# What a Rufibacter DUF1795 protein asks of a nanobody

Our target is a DUF1795 domain-containing protein from Rufibacter, possibly one domain of the full sequence. Our binder is a nanobody, and both chains are numbered sequentially as shown here.

Target sequence: MNRTYLIALLVPFLFAFAPPKLKKVTVAKNVALSIPQNFEVMPDDGIAREYPAARKPLGIYTSPDGQIDISVNQRESTFPANDLDMLLPFYKASIQRMFTEVQFLKEEKQKINGRDFLVYEFVSTVRDERSTRSLAPVRKYTLIQYTFLKGQMVIFSFNAPAQLQNQWQETARAVMATASVK

Starting nanobody: QVQLVESGGGSVQAGGSLRLSCAASGQTSGIAVMGWFRQAPGKEREGVAALNILGGRTYYADSVKGRFTVSLDNAKNTVYLQMNSLKPEDTALYYCAAPESRSDLESGGDLYMYWGQGTQVTVSA

Predicted structure:
């Protein structure tokens, strides 16, 4: 029996069960997040190819195989930085309208590193009835959270294919718990 | 397109009551939540109360809990705000709002809203 092949097969499996070590990134002067150590920073030209200039994120971080992404965005907001309970149903409704179906796992206000966030964790389904190449719906796991500054909002998003939810949801929650906005 | 029209504003003494109405018209079948916001002179607009249309769940700002009640008349596509025990600090222009269907969250998108033109509430000491 070749012990070398058994050792090689176990190493990838061990990474799937253990949460990865996190490294801190400074996304902007007042915005920080810890991401998995092996995640890559999307270069500016990659961001420019995938995002219109008006919607360019502060940072995009991806797994080496490209299946998992973390994004941080900052936008103008007309809502004040108070009483986020009032905004909870509005952002929920917006999420529900973006997808064919949404199964919420979490929808709440949560304090993270001294700041209130609106937090949504969900599995979404998109069906494209016009596509002849894809009869299977696209399903994704998302953990997204919003916090608000004076006239601004900062948005943290963790996305994975739904079939990888069990592998990544603990890591997603750990990443989001490190979000810092000063 | 959705149009929101507020009514029922006016002047009252402190301790009084008013009932605001928000009638929705146009393509209303996609509206899942409607809410009330207010803006006092020199202050930022703030949330007051909201209602999830399908489940009936209600949400209130801490400053109005126990005094204000939001409700829905599905047959009229109308949301009401019953305001009791009014205080001078409730003086503001009151707006009805509902989310626009074109909100984009894929790249950390903004929340876009339909807004009414507002109805004035004035509470005298």
């Amino acid at each position: 029996m070749n012990r070398t092949y058994l050792i090689a097969l176990l190493v990838p499996f061990l990474f799937a069960f253990a949460p990865p070590k996190l490294k801190k990134v400074t996304v902007a002067k007042n915005v920080a997040l810890s991401i998995p150590q092996n995640f890559e920073v999307m270069p500016d030209d990659g961001i420019a190819r995938e995002y219109p200039a008006a919607r360019k994120p502060l940072g995009i971080y991806t797994s080496p195989d490209g299946q998992i992404d973390i994004s941080v965005n900052q936008r103008e907001s007309t809502f004040p930085a108070n009483d986020l309970d009032m905004l909870l149903p509005f952002y929920k409704a917006s999420i529900q309208r973006m997808f064919t179906e949404v199964q919420f796992l979490k929808e709440e206000k949560q304090k993270i590193n001294g700041r209130d966030f609106l937090v949504y964790e969900f599995v979404s389904t998109v069906r494209d009835e016009r596509s002849t190449r894809s009869l299977a719906p696209v399903r994704k796991y998302t953990l997204i959270q919003y916090t608000f500054l004076k006239g601004q909002m900062v948005i943290f998003s963790f996305n994975a294919p739904a079939q990888l939810q069990n592998q990544w949801q603990e890591t997603a929650r750990a990443v989001m718990a490190t979000a810092s906005v000063k | 397109q959705v149009q929101l029209v507020e009514s029922g504003g006016g002047s009252v003494q402190a301790g009084g009551s008013l009932r605001l109405s928000c009638a929705a018209s146009g393509q209303t079948s996609g509206i899942a939540v409607m809410g009330w916001f207010r803006q006092a002179p020199g202050k930022e607009r703030e949330g007051v109360a909201a209602l999830n249309i399908l489940g009936g769940r209600t949400y209130y700002a801490d400053s109005v809990k126990g005094r204000f009640t939001v409700s829905l008349d599905n047959a009229k596509n109308t949301v009401y705000l019953q305001m009791n025990s009014l205080k001078p600090e409730d003086t503001a222009l009151y707006y009805c709002a509902a989310p626009e269907s074109r909100s984009d969250l894929e790249s950390g998108g903004d929340l876009y809203m339909y807004w009414g033109q507002g109805t004035q509430v004035t509470v005298s000491a």

Every structure and every outcome in this talk is computed, not measured, so experiments could disagree.

Look first at the site. One part is a helical, largely greasy surface: Met86, Pro89, Phe90, Tyr91, Ala93 and Met98, with Phe79 and Pro80 on a nearby loop. Polar and charged groups surround it: Ser94, Gln96 and Arg97 on helices, Arg55 on a loop, and Asp69, Asn73, Arg75 and Lys140 on strands.

In the starting model, the binder's Val33, Ala50, Pro99, Leu111 and Met113 all lie against target Phe90. Asp104, in the long CDR3 loop, forms a salt bridge with target Arg55. This is our first current lead. Each design changes the lead of its moment, and you may like to guess before reading on.

## 1. G30V/Y59D/P99V/S101W

Next to the current lead, the G30V/Y59D/P99V/S101W design is predicted to bind the target far worse. The starting nanobody stays in the lead.

Before the change, Gly30 in CDR1 gives a backbone hydrogen bond to target Arg97. Tyr59 in CDR2 rests on Pro89, CDR3's Pro99 rests on Phe90, and Ser101 only grazes Arg97. Afterwards the model finds no dependable placement for any of the four. Trading aromatic Tyr59 for a charged Asp beside Pro89 may hurt, but four mutations arrive together and none can be blamed alone.

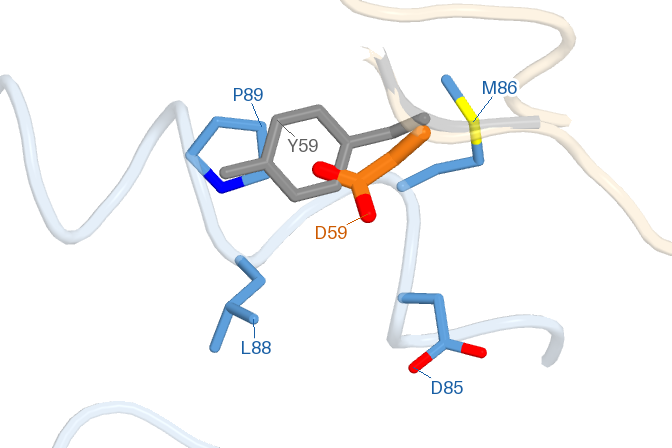
Y59D, with the variant laid onto the earlier design's pose: old side chain gray, new one orange, and target residues Asp85, Met86, Leu88 and Pro89 blue. Each close-up shows one of several predicted models, with close polar atoms joined by dashes; the text follows the consensus of the predictions, so the two can differ.

## 2. V33A

Following V33A, the modelled complex shows improved binding. This design becomes the current lead.

Val33 sits in CDR1 against target Pro89 and Phe90; the smaller Ala33 keeps only Phe90. The whole pose shifts. Ser29 gains a backbone hydrogen bond to Arg97, Ala32 now meets Arg97, and Phe37 moves from Phe79 to Met86. Tyr59's contact with Pro89 and Asp62's backbone bond to Asp83 disappear. The smaller side chain probably lets the binder settle differently on the helix.

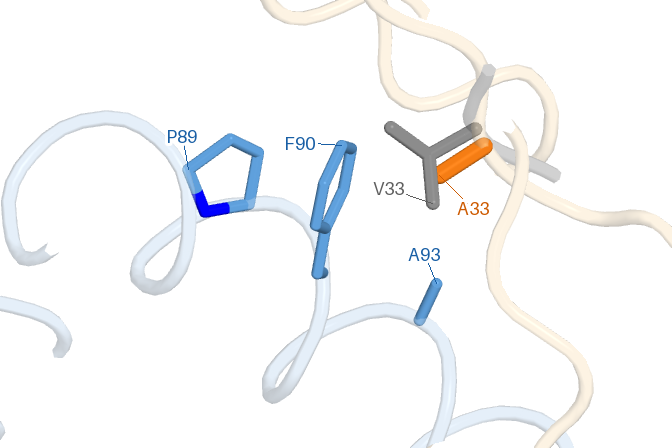
V33A, with target residues Pro89, Phe90 and Ala93.

## 3. D104K

D104K — call: worse, as the model predicts it. The lead keeps its Asp104.

This CDR3 residue paired with target Arg55 in the starting model, but in the current lead it only skims Met98, and Lys104 does the same. Elsewhere Phe37 picks up Phe79 while Leu111 lets it go. Such small changes don't explain the drop. One possibility is charge: a positive side chain may be unwelcome on a surface that already carries arginines.

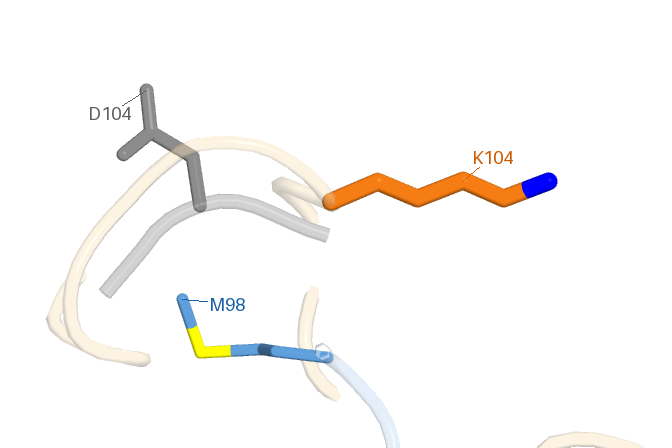
D104K, with target residue Met98.

## 4. G35W

G35W is expected to weaken binding severely. We return to the lead.

Gly35, at the end of CDR1, has no side chain and lightly touches target Met86 and Phe90. With Trp35, the model has no reliable pose to offer. Size is the likely problem: tryptophan is the bulkiest side chain, placed where the binder had none.

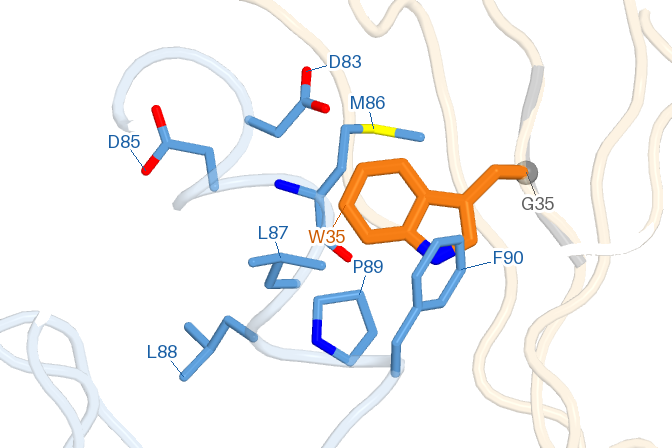
G35W, with the variant laid onto the earlier design's pose and target residues Asp83, Asp85, Met86, Leu87, Leu88, Pro89 and Phe90.

## 5. L111P

The predicted effect of L111P on binding is strongly detrimental. Leu111 stays in the lead.

From CDR3, Leu111 covers target Phe79, Phe90 and Tyr91, a wholly aromatic group. Pro111 leaves the model without a trustworthy arrangement. Proline stiffens the backbone, so the loop may no longer take the shape it needs.

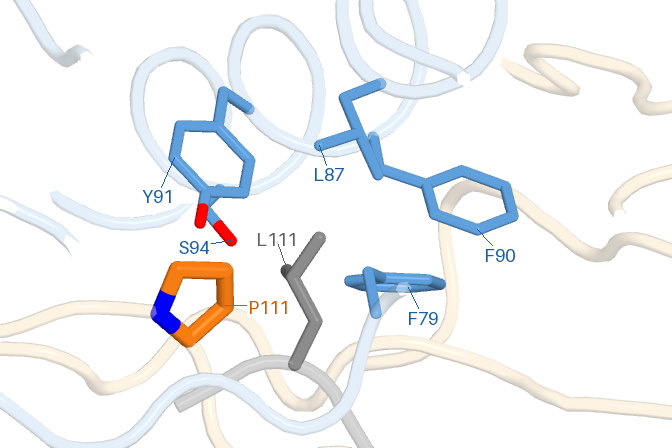
L111P, with target residues Phe79, Leu87, Phe90, Tyr91 and Ser94.

## 6. P99I

Once P99I is in the sequence, affinity is predicted to be higher. Ile99 joins Ala33 in the current lead.

Pro99, early in CDR3, touches only target Phe90. Ile99 covers Phe90, Tyr91 and Ser94. Around it, Ala32 reaches Ala93, Tyr59 regains Pro89, and Ala97 meets Phe90. In exchange, Ala50 and Tyr59 both leave Met86, and Tyr59 also leaves Asp85. The larger greasy side chain likely makes fuller use of the aromatic surface.

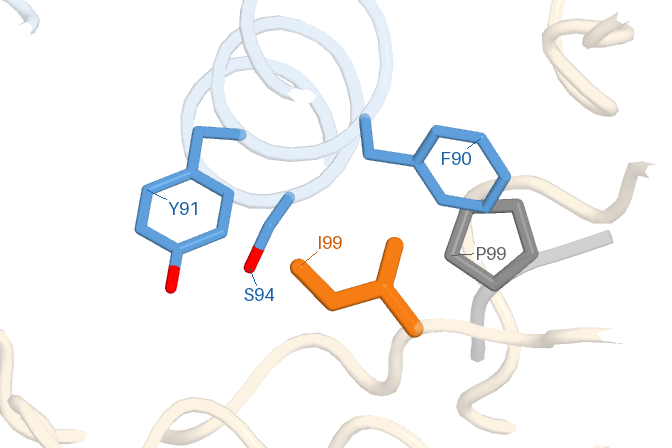
P99I, with target residues Phe90, Tyr91 and Ser94.

## 7. M113I

Next to the current lead, the M113I design is predicted to bind the target far worse. Met113 remains.

Near the end of CDR3, Met113 rests on target Phe90, whereas Ile113 rests on Phe79. Ala32 gains Ser94, and Glu100 loses its backbone hydrogen bond to that same residue. These contacts hardly account for so large a fall. Perhaps branched isoleucine adapts less easily than long, flexible methionine.

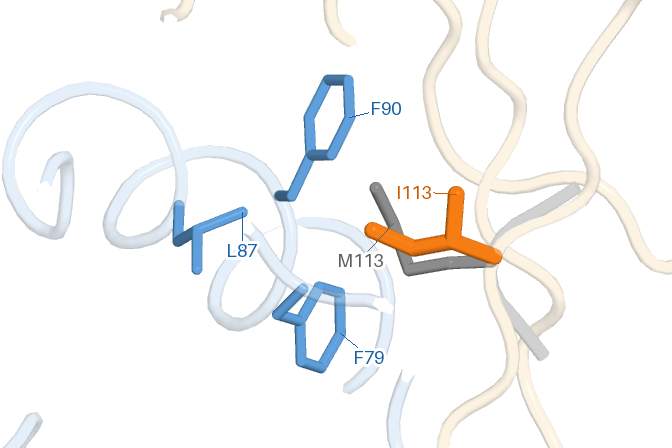
M113I, with target residues Phe79, Leu87 and Phe90.

## 8. D110G

Following D110G, the modelled complex shows essentially unchanged binding. It isn't carried forward.

In this lead, CDR3's Asp110 merely brushes target Arg75, Glu76 and Ser77. Gly110 offers a backbone hydrogen bond to Ser94, while Glu100 gives up its own. Ala32 also touches Ser94, and Arg45 gains a backbone bond to Asn82. Asp110 was doing little here, so removing its side chain plausibly costs little.

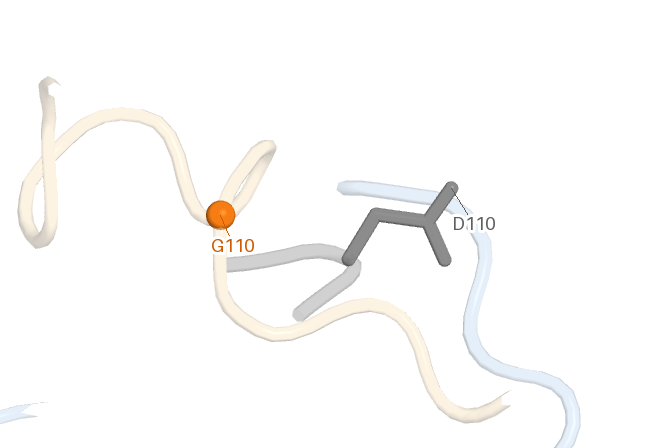
D110G, with the old binder laid onto the new pose; no target residue is close enough to be drawn.

## 9. G30N/G55T/L105S/L111V

G30N/G55T/L105S/L111V — call: better, again a prediction. All four mutations enter the current lead.

In CDR1, Gly30 only grazed target Arg97; Asn30 hydrogen-bonds to it. In CDR2, Thr55 lightly touches Gln96, where Gly55 touched nothing steadily. In CDR3, Ser105 gives up most of Leu105's contact with Met98 and Phe99, and Val111 has only light contacts where Leu111 covered Tyr91 and Tyr146.

Elsewhere, Ser101 hydrogen-bonds to Ser94 and Asp110 forms a salt bridge with Arg55, while Ala97 loses Phe90 and Glu100 its backbone bond to Ser94. New polar pairings may outweigh the lost greasy contact, but the four can't be ranked individually.

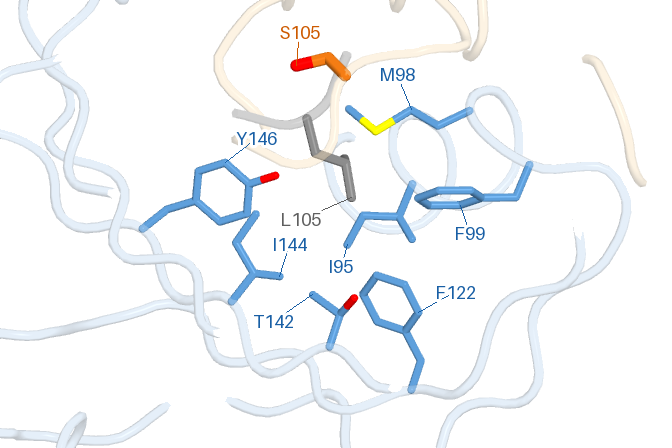
L105S, with target residues Ile95, Met98, Phe99, Phe122, Thr142, Ile144 and Tyr146.

## 10. G108P

G108P is expected to leave binding about as it is. Gly108 stays in the lead.

This CDR3 position lies lightly over target strands, near Ile144, Tyr146 and Ile155. Pro108 brushes a wider set, including Ser71, Asn73, Ser157 and Asn159. Ala32 gains Ser94, Glu106 gains Tyr51, and Ser107 hydrogen-bonds to Arg75, but Asn30 loses its bond to Arg97. Gains and losses may simply offset each other.

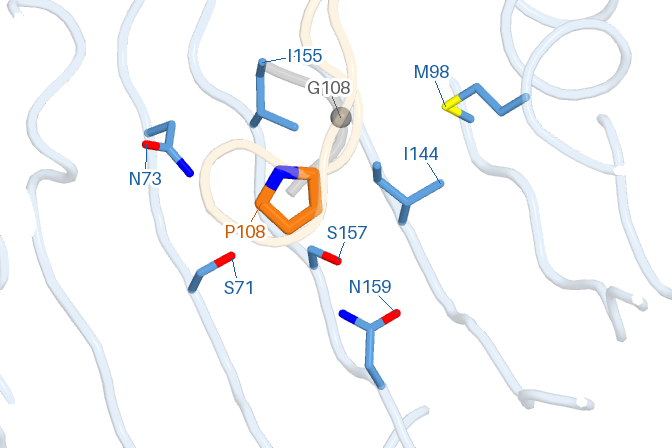
G108P, with target residues Ser71, Asn73, Met98, Ile144, Ile155, Ser157 and Asn159.

## 11. A33D

The predicted effect of A33D on binding is strongly detrimental. Ala33 holds its place.

Ala33 lies directly on target Phe90. For Asp33, the model gives no placement we can rely on. A negative charge is a poor match for an aromatic, greasy surface, which probably explains the fall.

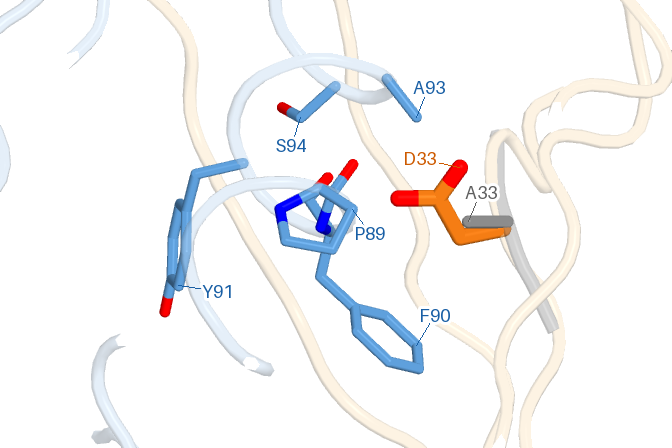
A33D, with the variant laid onto the earlier design's pose and target residues Pro89, Phe90, Tyr91, Ala93 and Ser94.

## 12. I99V

Once I99V is in the sequence, affinity is predicted to be lower. Ile99 stays.

In this lead, Ile99 covers target Phe79, Phe90 and Tyr91; Val99 keeps only Phe90. Two hydrogen bonds also vanish, Asn30 to Arg97 and Ser101 to Ser94. Valine is one carbon shorter, and that lost reach is the likely cause.

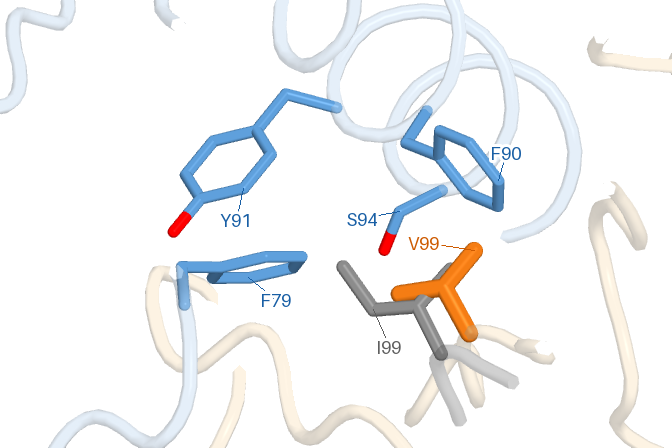
I99V, with target residues Phe79, Phe90, Tyr91 and Ser94.

## 13. I31F/N52H/S107R/G108D

Next to the current lead, the I31F/N52H/S107R/G108D design is predicted to bind the target worse. None of the four is kept.

In CDR1, Phe31 grazes target Arg97 just as Ile31 did. In CDR2, His52 preserves Asn52's contact with Ala93 and hydrogen bond to Gln96. In CDR3, Arg107 gains a hydrogen bond and packing with Tyr51, and Asp108 forms salt bridges with Arg55 and Arg75.

Yet Leu54 loses Gln96, Ser101 loses its packing on Ser94, and Met113 loses Phe79. The contacts don't settle why the total falls, or which mutation is responsible.

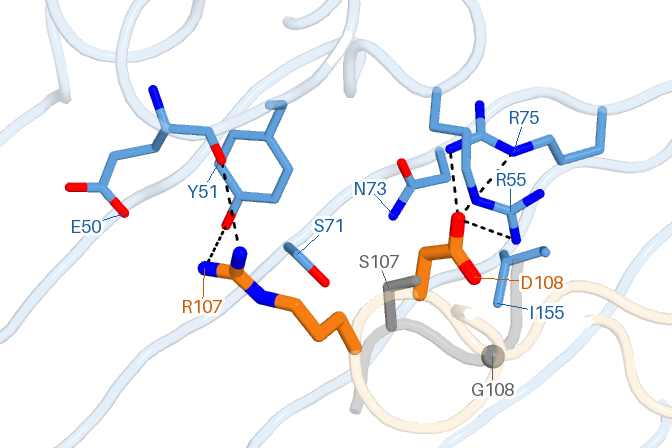
S107R and G108D, with target residues Glu50, Tyr51, Arg55, Ser71, Asn73, Arg75 and Ile155.

## 14. S101N/R102F/S103H/V111P

Following S101N/R102F/S103H/V111P, the modelled complex shows impaired binding. The lead is unchanged.

All four lie in CDR3. Ser101 hydrogen-bonds to both the backbone and side chain of target Ser94; Asn101 instead rests on Arg97 and Met98. Phe102 gains backbone hydrogen bonding with Ser94 and covers Ile95, Met98, Phe99 and Ile144. His103 loses even Ser103's faint touch on Met98, and Pro111 meets Tyr91.

Asn30 also loses Arg97, and Met113 loses Phe79. The missing polar contacts may matter, but the mutations can't be separated.

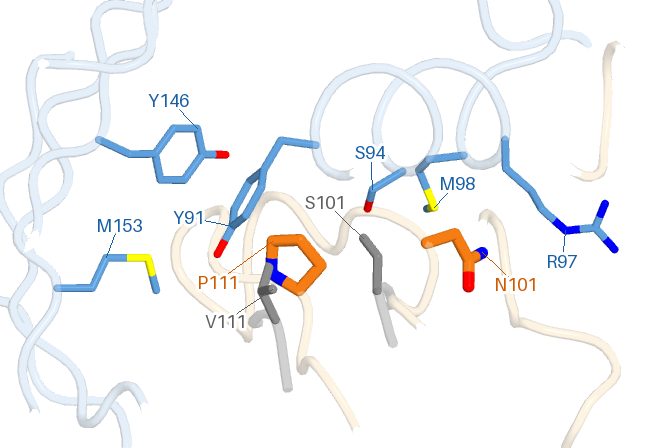
S101N and V111P, with target residues Tyr91, Ser94, Arg97, Met98, Tyr146 and Met153.

## 15. A33V/E106Y/V111F/M113F

A33V/E106Y/V111F/M113F — call: worse, by prediction. The lead stands.

Val33 adds target Ala93 to Phe90. Phe111 covers Tyr91, Ser94, Met98 and Tyr146, and Phe113 trades Ser77 for Tyr91 while keeping Phe79. Glu106, however, had a salt bridge with Lys140 and a backbone hydrogen bond to Ser157; Tyr106 rests on Tyr51 instead. Asn30 loses Arg97 too. Losing the charge pairing could outweigh the added greasy contact, though the shared result can't prove it.

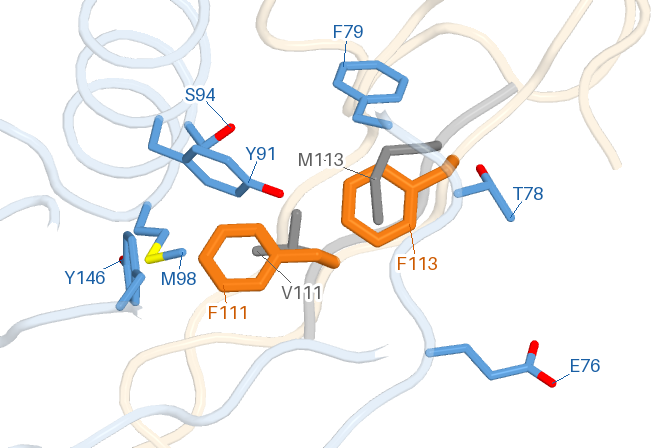
V111F and M113F, with target residues Glu76, Thr78, Phe79, Tyr91, Ser94, Met98 and Tyr146.

## The overall best

The best design is the one reached with G30N/G55T/L105S/L111V, which also carries V33A and P99I. It is predicted to bind far better than the starting nanobody.

Final nanobody: QVQLVESGGGSVQAGGSLRLSCAASGQTSNIAAMGWFRQAPGKEREGVAALNILTGRTYYADSVKGRFTVSLDNAKNTVYLQMNSLKPEDTALYYCAAIESRSDSESGGDVYMYWGQGTQVTVSA

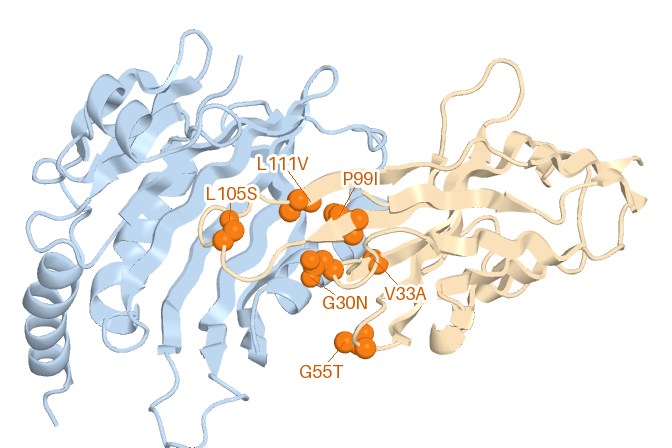
The whole final complex, target pale blue and binder pale orange, with the side chains that differ from the start as orange spheres.

## What this target wants from a binder

The predictions favor a compact, greasy center over target Phe90. At position 33, small and uncharged works best: alanine beats valine, and aspartate fails badly. Position 99 wants isoleucine, which reaches further across the aromatic residues than proline or valine. Position 113 favors methionine; isoleucine alone is far worse, and phenylalanine appears only in a losing combination. Gly35 should stay free of bulk such as tryptophan.

Around that center, the model favors polar partners: Asn30 for target Arg97, Ser101 for Ser94, Glu106 for Lys140 and Asp110 for Arg55. This advice is softer, because these contacts were gained or lost alongside other changes. Aspartate also looks preferable to lysine at position 104, though the contacts don't show why.

At position 111, avoid proline, which fails alone and again in company. Valine is acceptable within the best design, but its own share is unknown. Position 108 tolerates proline without gain. Finally, extra contacts are no guarantee: several designs gain them and are still predicted to bind worse.